# Substitutions in a minibinder against a Bacteroidota S41 peptidase

Target, peptidase S41 (possibly a single domain): MKKFFFFIMLFPVFLSAQTNNLSKADKIYGLSKFWQEVNYNFVYLNKVDRPKWDSTYKALLATIPDTKNDFEYYKELQKFCALLKDGHTNVFMPATKDFELMNTMFGDYRFFIENIEGKAVIVRVNLSKKDEIPLGSEIIEVNGKLTDKYIAEDVAPYISSSTDYVLNDLSRSKLLQGRDGEGTAYCCNRGKEAANLLIKSKMHPAASRWNCWLQ

Starting binder, 71 residues: MIEIVKLSLEELRAMREAYRPERPEDDDFYVALYVEDADGNGYLFLGFDGDEAVLIRLPPSSVERYRRRRR

Modelled complex:
């Protein structure tokens, strides 16, 4: 039996809620206010590469008004904040249901992921899913990128941390953060001679034939 | 490199007696359990494959992290 999905369909994804209440002016104001708060109140500013901090701010003034929605705006602010390399200085998303979706792309699985030997290892899963994804499986790809590349490009730049050790741990524990239904991942089962599994969120817009099931 | 270890039930029970982990709190989760052997090596128990217990042998840094979480 084929997976009858036919449609690839993107349209269900477009029905996902996207908060978009901030105007372009609101986004510019928020960025400028954050930059000023740091310049006045950040006690470790003398350890920051100030020319880079200022040039990044100026570049963001040109691009941040064009972020597609409020979530993308806050992500850009988080990336800017991460340049401070301080785990106690963070930009937080609003504490509402609209923003809870960033916690995991795979809500039904309820994964916990630990950094073990530099690898992203699944150490907890929803009981209803335990037979699909064995504990001890390593996540080897996310959204079409190898895990280390995905971390370097899509995860680590958004994490405020003062040490590489903490950054590496958080990059793996937060590896699958994103909106429920919008991602894919492959994992490798280390305990059973590697069944590669494609983990798709149930709201992925297209049924993927890239399942790495052992036949 | 992640090291997988397989033990008999008797060998696993010896670990539980040497170190009793906190009871899992989540009713509807399946969770790897931290255990130690008599020599102080730490492991994550992943479950059974047939009659064998399957575990990850943890590096010292991970052992320290799990010890800090337990009360």
């Amino acid at each position: 039996m084929k997976k009858f999905f036919f449609f690839i369909m993107l349209f269900p994804v477009f029905l996902s809620a996207q908060t978009n209440n901030l105007s372009k002016a609101d986004k510019i104001y928020g960025l400028s206010k954050f930059w000023q708060e740091v310049n006045y109140n950040f006690v470790y500013l003398n350890k920051v590469d100030r020319p880079k901090w200022d040039s990044t701010y100026k570049a963001l003034l040109a691009t941040i008004p064009d972020t597609k929605n409020d979530f993308e705006y806050y992500k850009e602010l988080q990336k800017f904040c991460a340049l401070l390399k301080d785990g106690h200085t963070n930009v937080f998303m609003p504490a509402t249901k609209d923003f809870e979706l960033m916690n995991t792309m795979f809500g039904d699985y309820r994964f916990f992921i630990e950094n073990i030997e530099g690898k992203a290892v699944i150490v907890r899963v929803n009981l209803s899913k335990k037979d699909e994804i064995p504990l001890g499986s390593e996540i080897i790809e996310v959204n079409g990128k190898l895990t280390d590349k995905y971390i370097a490009e899509d995860v680590a730049p958004y994490i405020s941390s003062s040490t590489d050790y903490v950054l590496n741990d958080l990059s793996r524990s937060k590896l699958l953060q994103g909106r429920d239904g919008e991602g894919t991942a492959y994992c490798c089962n280390r305990g059973k001679e590697a069944a590669n599994l494609l983990i798709k969120s149930k709201m992925h817009p297209a049924a993927s034939r890239w399942n790495c099931w052992l036949q | 490199m992640i090291e997988i270890v397989k033990l008999s039930l008797e060998e696993l029970r010896a670990m539980r007696e040497a170190y009793r982990p906190e009871r899992p709190e989540d009713d509807d989760f399946y969770v790897a359990l931290y255990v130690e052997d008599a020599d102080g090596n730490g492991y994550l128990f992943l479950g059974f494959d047939g009659d064998e217990a399957v575990l990850i042998r943890l590096p010292p840094s991970s052992v320290e992290r799990y010890r800090r979480r337990r009360r």

The site centred on target strand residues E114 to I116 and V121 to N126, bordered by R110, L135, G136, D169 and R190. Binder Y30 and A32 made backbone hydrogen bonds to V125 and V123, L46 rested against L135 and G136, and the binder's second helix supplied salt bridges to E114 and D169. Throughout, residues numbered above 100 belong to the target and the others to the binder.

All structures and binding outcomes here were computed, and none was measured. Each variant was built on the best design so far, called the template, and compared with it.

## The second helix and the central strands

According to the prediction, the S62L variant bound better than the starting design. Serine in the second helix had only grazed N115 and I116, whereas leucine packed against E114 and I116, probably covering surface that the small side chain could not reach. Y66 also gained a hydrogen bond to E114, although R65 lost one to the N115 backbone. This variant became the template.

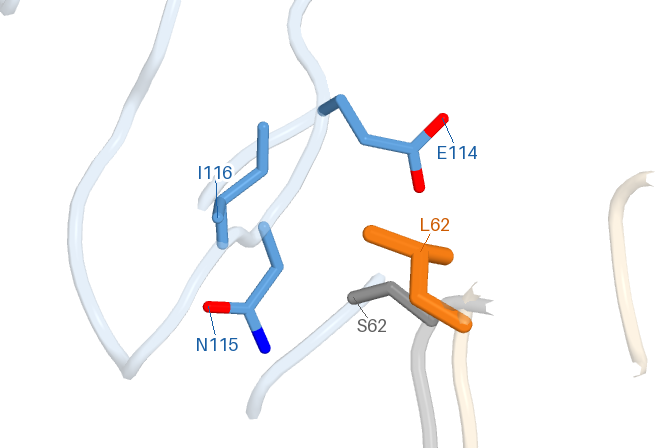
S62L beside target E114, N115 and I116, with the old side chain in gray, the new one in orange and target residues in blue. These views use one predicted model apiece and draw its polar contacts as dashes; the text counts only contacts that most of the models share.

A variant with M1P, D28N, L46Y and L58M was set against the template, and its predicted binding was far inferior. It could not be placed reliably on the target, so there were no new contacts to interpret. Of the replaced residues, D28 had made a backbone hydrogen bond to L127 and L46 had packed against L135 and G136. Tyrosine may have been too bulky there, but any of the four substitutions could have contributed.

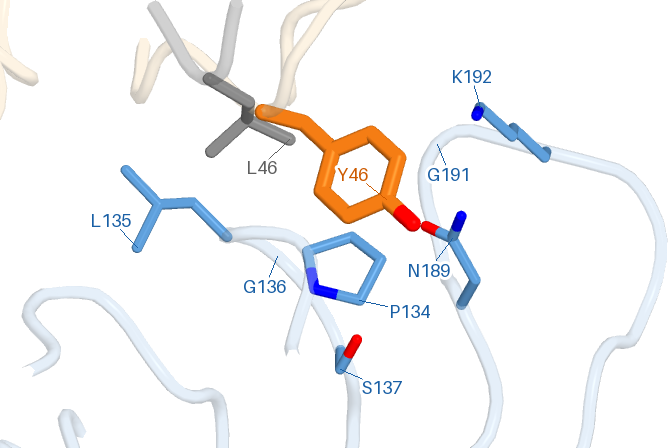
L46Y near target L135, G136 and G191, with the variant overlaid on the earlier design's pose.

Following R65K, the binder was expected to hold the target about as tightly as before. Lysine kept the salt bridges to E114 and D169 and gave up arginine's hydrogen bond to Y165. Either positive side chain apparently suited this acidic patch. The template was unchanged.

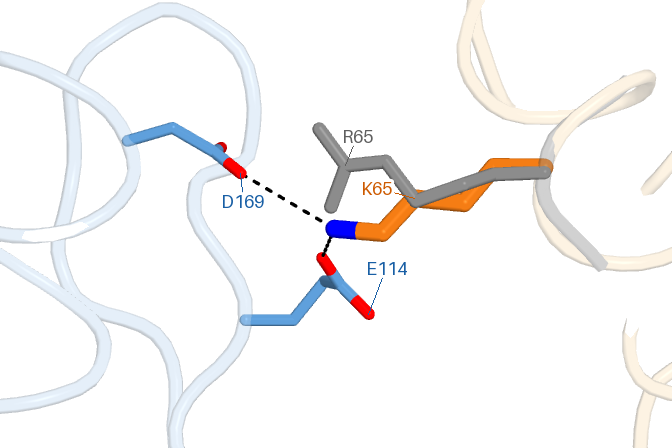
R65K with target E114 and D169, the old binder overlaid on the new pose.

The model estimated that I4F, Y30E, V31M and A32F together diminished binding. Y30 had lain against V125, L127, K130 and L135, while glutamate touched only R124 and K130 and lost the backbone hydrogen bond. F32 reached F112 and R124 but lost the backbone bond to V123, M31 hardly met R124, and F4 added G136. The pose shifted, and R65 parted from D169. Disrupted strand pairing was a plausible cause, and the variant was dropped.

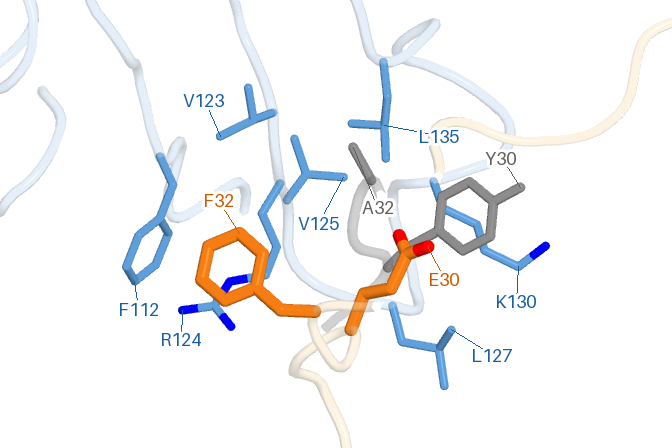
Y30E and A32F near target F112, V123, R124, V125, K130 and L135.

Introducing I4F and L62N raised the predicted affinity. F4 packed against R190, as isoleucine had, and V54 gained contact with the same arginine. N62 exchanged leucine's packing for hydrogen bonds to E114 and the N115 backbone. Both leucine and asparagine thus engaged a patch that serine had barely reached, and the amide may have matched its polar groups better. The gain could not be assigned to either substitution alone, and both were carried forward.

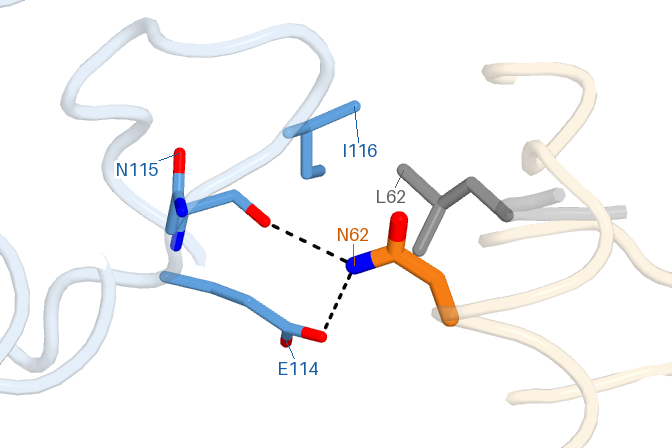
L62N beside target E114, N115 and I116.

## The surface around I116 and R190

The V54Y and I56Y variant was predicted to bind far worse than the template. These strand residues had packed against R190 and I116, respectively. Y54 largely lost R190, while Y56 kept I116 and added V121. N62 and Y66 both lost their hydrogen bonds to E114, suggesting that the larger rings disturbed the seating of the second helix. Neither substitution was kept.

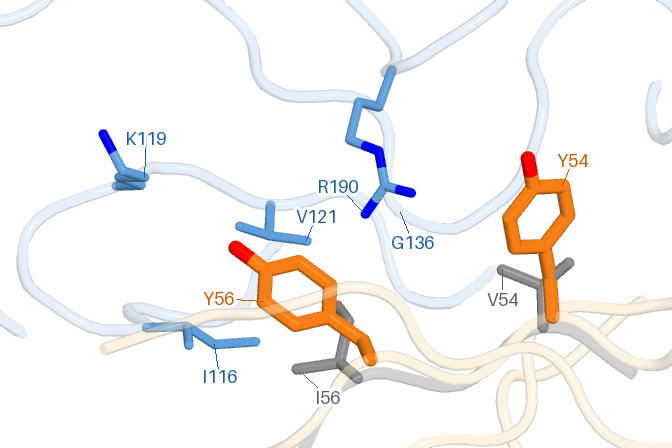
I56Y and V54Y near target I116, V121 and R190.

Compared with the template, a variant carrying V31Q, I56F, S61L and R65E showed far weaker computed binding and was discarded. Q31 still packed against R124, L61 remained at the fringe of Y165, and F56 added V121. E65 lost both salt bridges, as expected for a negative charge near E114 and D169. Charge repulsion was a likely contributor, but N62 again lost its bond to E114 with an aromatic residue at 56, so that ring may also have mattered.

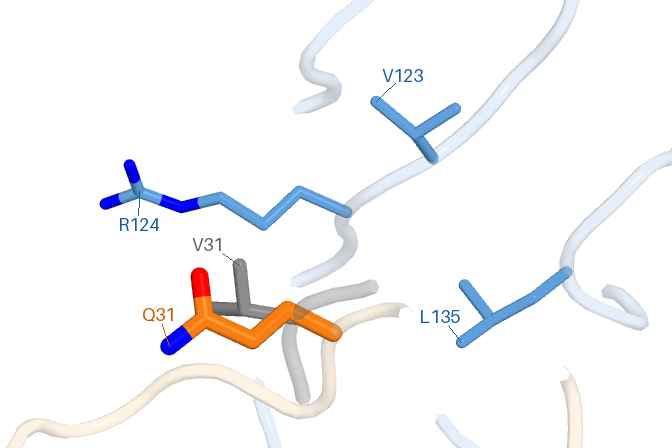
V31Q beside target V123, R124 and L135.

With I2L, R16M, P60L and R65K, the binder was expected to bind more tightly, and all four entered the template. I2 had touched E117 and K119, whereas L2 lay against I116, K119 and V121, a more hydrophobic setting. M16 and L60 made no consistent target contact, like their predecessors, and K65 retained only the D169 salt bridge. Since R65K alone had been neutral, I2L offered the most visible explanation, though indirect effects from 16 or 60 remained possible.

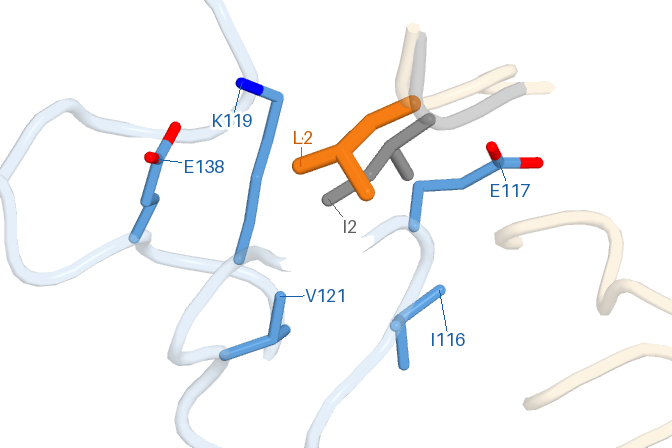
I2L among target I116, E117, K119 and V121.

## The strand edge and the neighbouring L135 patch

The model estimated that D28E left binding essentially unchanged. This loop residue kept its backbone hydrogen bond to L127, and the longer side chain added a salt bridge to R110. An exposed ion pair may gain little over contact with water. The template kept D28.

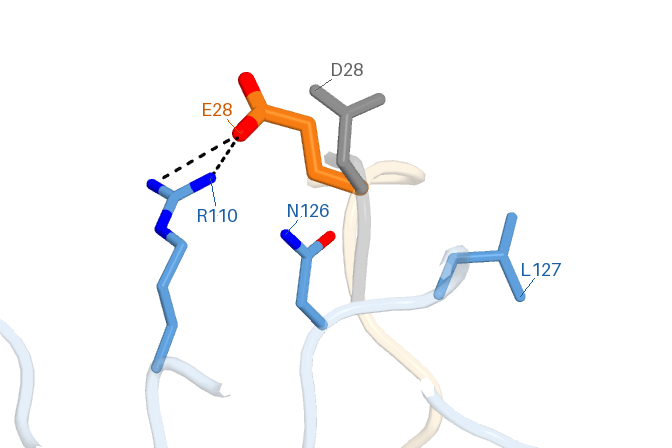
D28E near target R110, N126 and L127.

Introducing F29P lowered the predicted affinity, and it was not kept. Phenylalanine had spread across R110, R124 and N126, while proline touched only R124. Besides covering less surface, proline lacks a backbone NH and restricts backbone geometry, which probably suited this strand poorly.

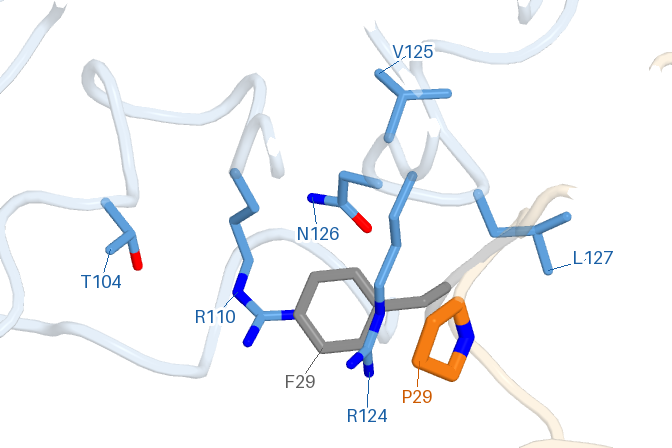
F29P near target R110, R124 and N126.

According to the prediction, the L46F and L58M variant bound far worse than the template. F46 kept L135 and G136 and added V121, but lost the backbone hydrogen bond to R190. M58 lost leucine's contact with I116, and F29 came away from N126. This was another large drop pairing an aromatic at 46 with L58M, so crowding at 46 could not be separated from lost packing at 58. Both leucines stayed.

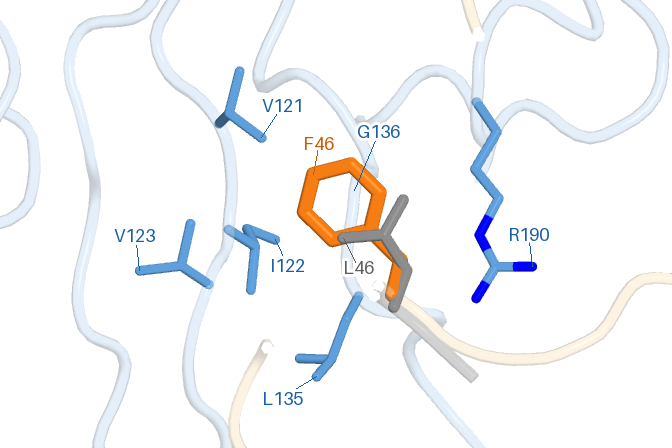
L46F near target V121, L135, G136 and R190.

The G47D variant was indistinguishable from the template in computed binding and was not adopted. Like glycine, aspartate only brushed R190, forming no salt bridge. The L46 backbone bond and V54 packing with R190 both disappeared at no clear cost, suggesting that neither was essential.

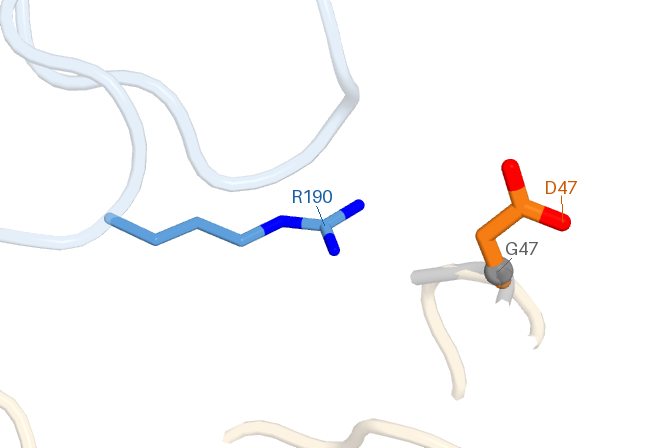
G47D beside target R190.

Following F29T, predicted binding was about as tight as the template's, and F29 stayed. Threonine lost the packing against R110 but hydrogen-bonded to R124 and touched V125 and N126, while D28 formed a salt bridge with R110. A small, strand-friendly polar residue could apparently stand in for the ring, which pointed to proline's backbone as the earlier problem.

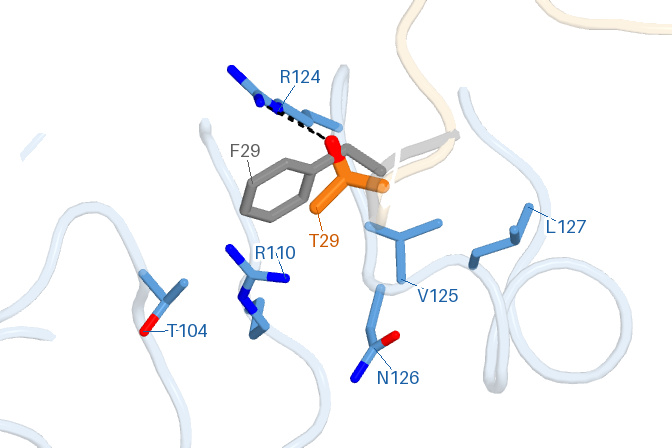
F29T near target R110, R124, V125 and N126.

The model estimated that F29Y, Y30E, L44E and L46R greatly diminished binding, and it found no dependable pose. Y30 had covered V125, K130 and L135, L44 had met V123, and L46 had met L135 and G136. Placing three charges on this largely nonpolar surface probably mattered more than adding a hydroxyl at 29, although the effects were not separated. The template stood.

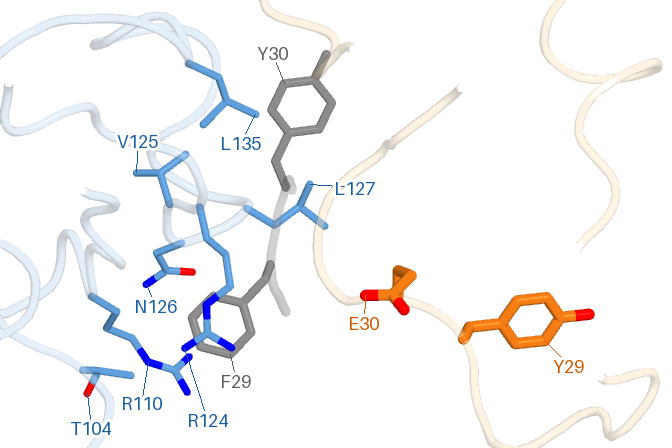
Y30E and F29Y near target R124, V125, L127 and L135, with the variant overlaid on the earlier design's pose.

Introducing M1Q, D28I, F29H and K65L sharply lowered the predicted affinity, and none was kept. Q1 stayed peripheral, I28 kept the L127 backbone bond and packed against R110, and H29 held R110 and R124 but not N126. L65 lost the salt bridge to D169, and the one between D49 and K192 also vanished. Removing charges at 65 and 28 may have weakened the electrostatic match.

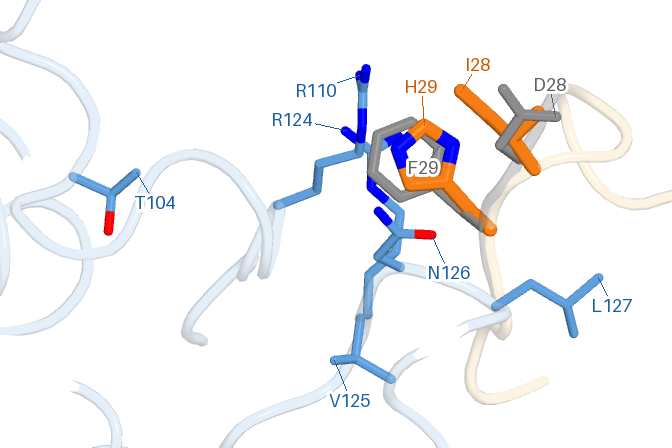
F29H and D28I near target R110, R124, N126 and L127.

F29H alone was predicted to bind no differently from the template, which was retained. Histidine packed against R110, R124 and V125, while D26 and D28 gained salt bridges to R124 and R110. It was therefore unlikely to explain the previous drop by itself.

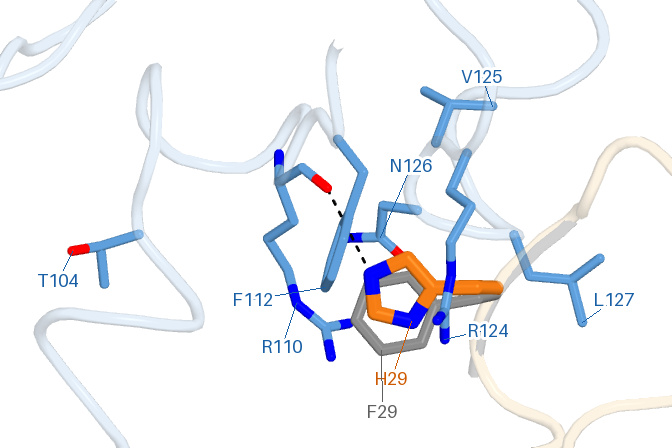
F29H near target R110, R124 and V125.

## What the target wanted from a binder

The best design carried I2L, I4F, R16M, P60L, S62N and R65K, and its predicted binding was far better than the starting design's, with a confidently modelled interface.

Its sequence: MLEFVKLSLEELRAMMEAYRPERPEDDDFYVALYVEDADGNGYLFLGFDGDEAVLIRLPLSNVEKYRRRRR

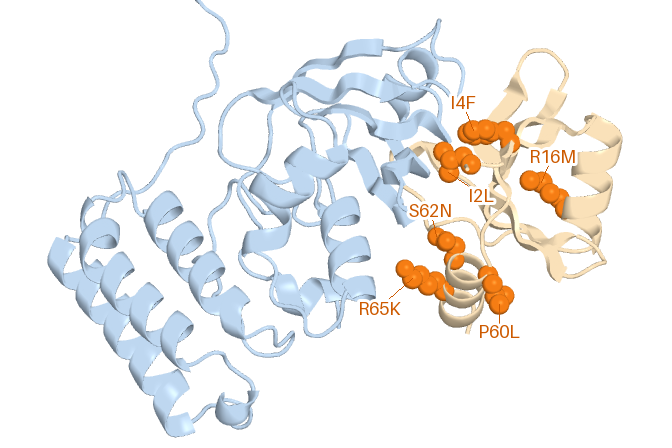
The whole final complex, with the target in pale blue, the binder in pale orange and side chains that differ from the start as orange spheres.

The predictions favored intact backbone pairing of binder residues 28, 30 and 32 with target L127, V125 and V123, supported by Y30, L44 and L46 on the nonpolar surface around V123 and L135. Position 29 accepted phenylalanine, threonine or histidine, and position 28 accepted either acid.

Around I116, the favored design used aliphatic side chains at 2, 56 and 58, while F4 and V54 lay against R190. In the second helix, the predictions favored a residue at 62 that reached E114, with asparagine in the best design, and arginine or lysine at 65 facing D169.

The clearest thing to avoid was proline at 29. Charges at 30, 44 or 46, aromatics at 32, 46, 54 or 56, methionine at 58 and loss of the positive charge at 65 all accompanied weaker predicted binding, but only in combination with other substitutions, so those warnings were less certain.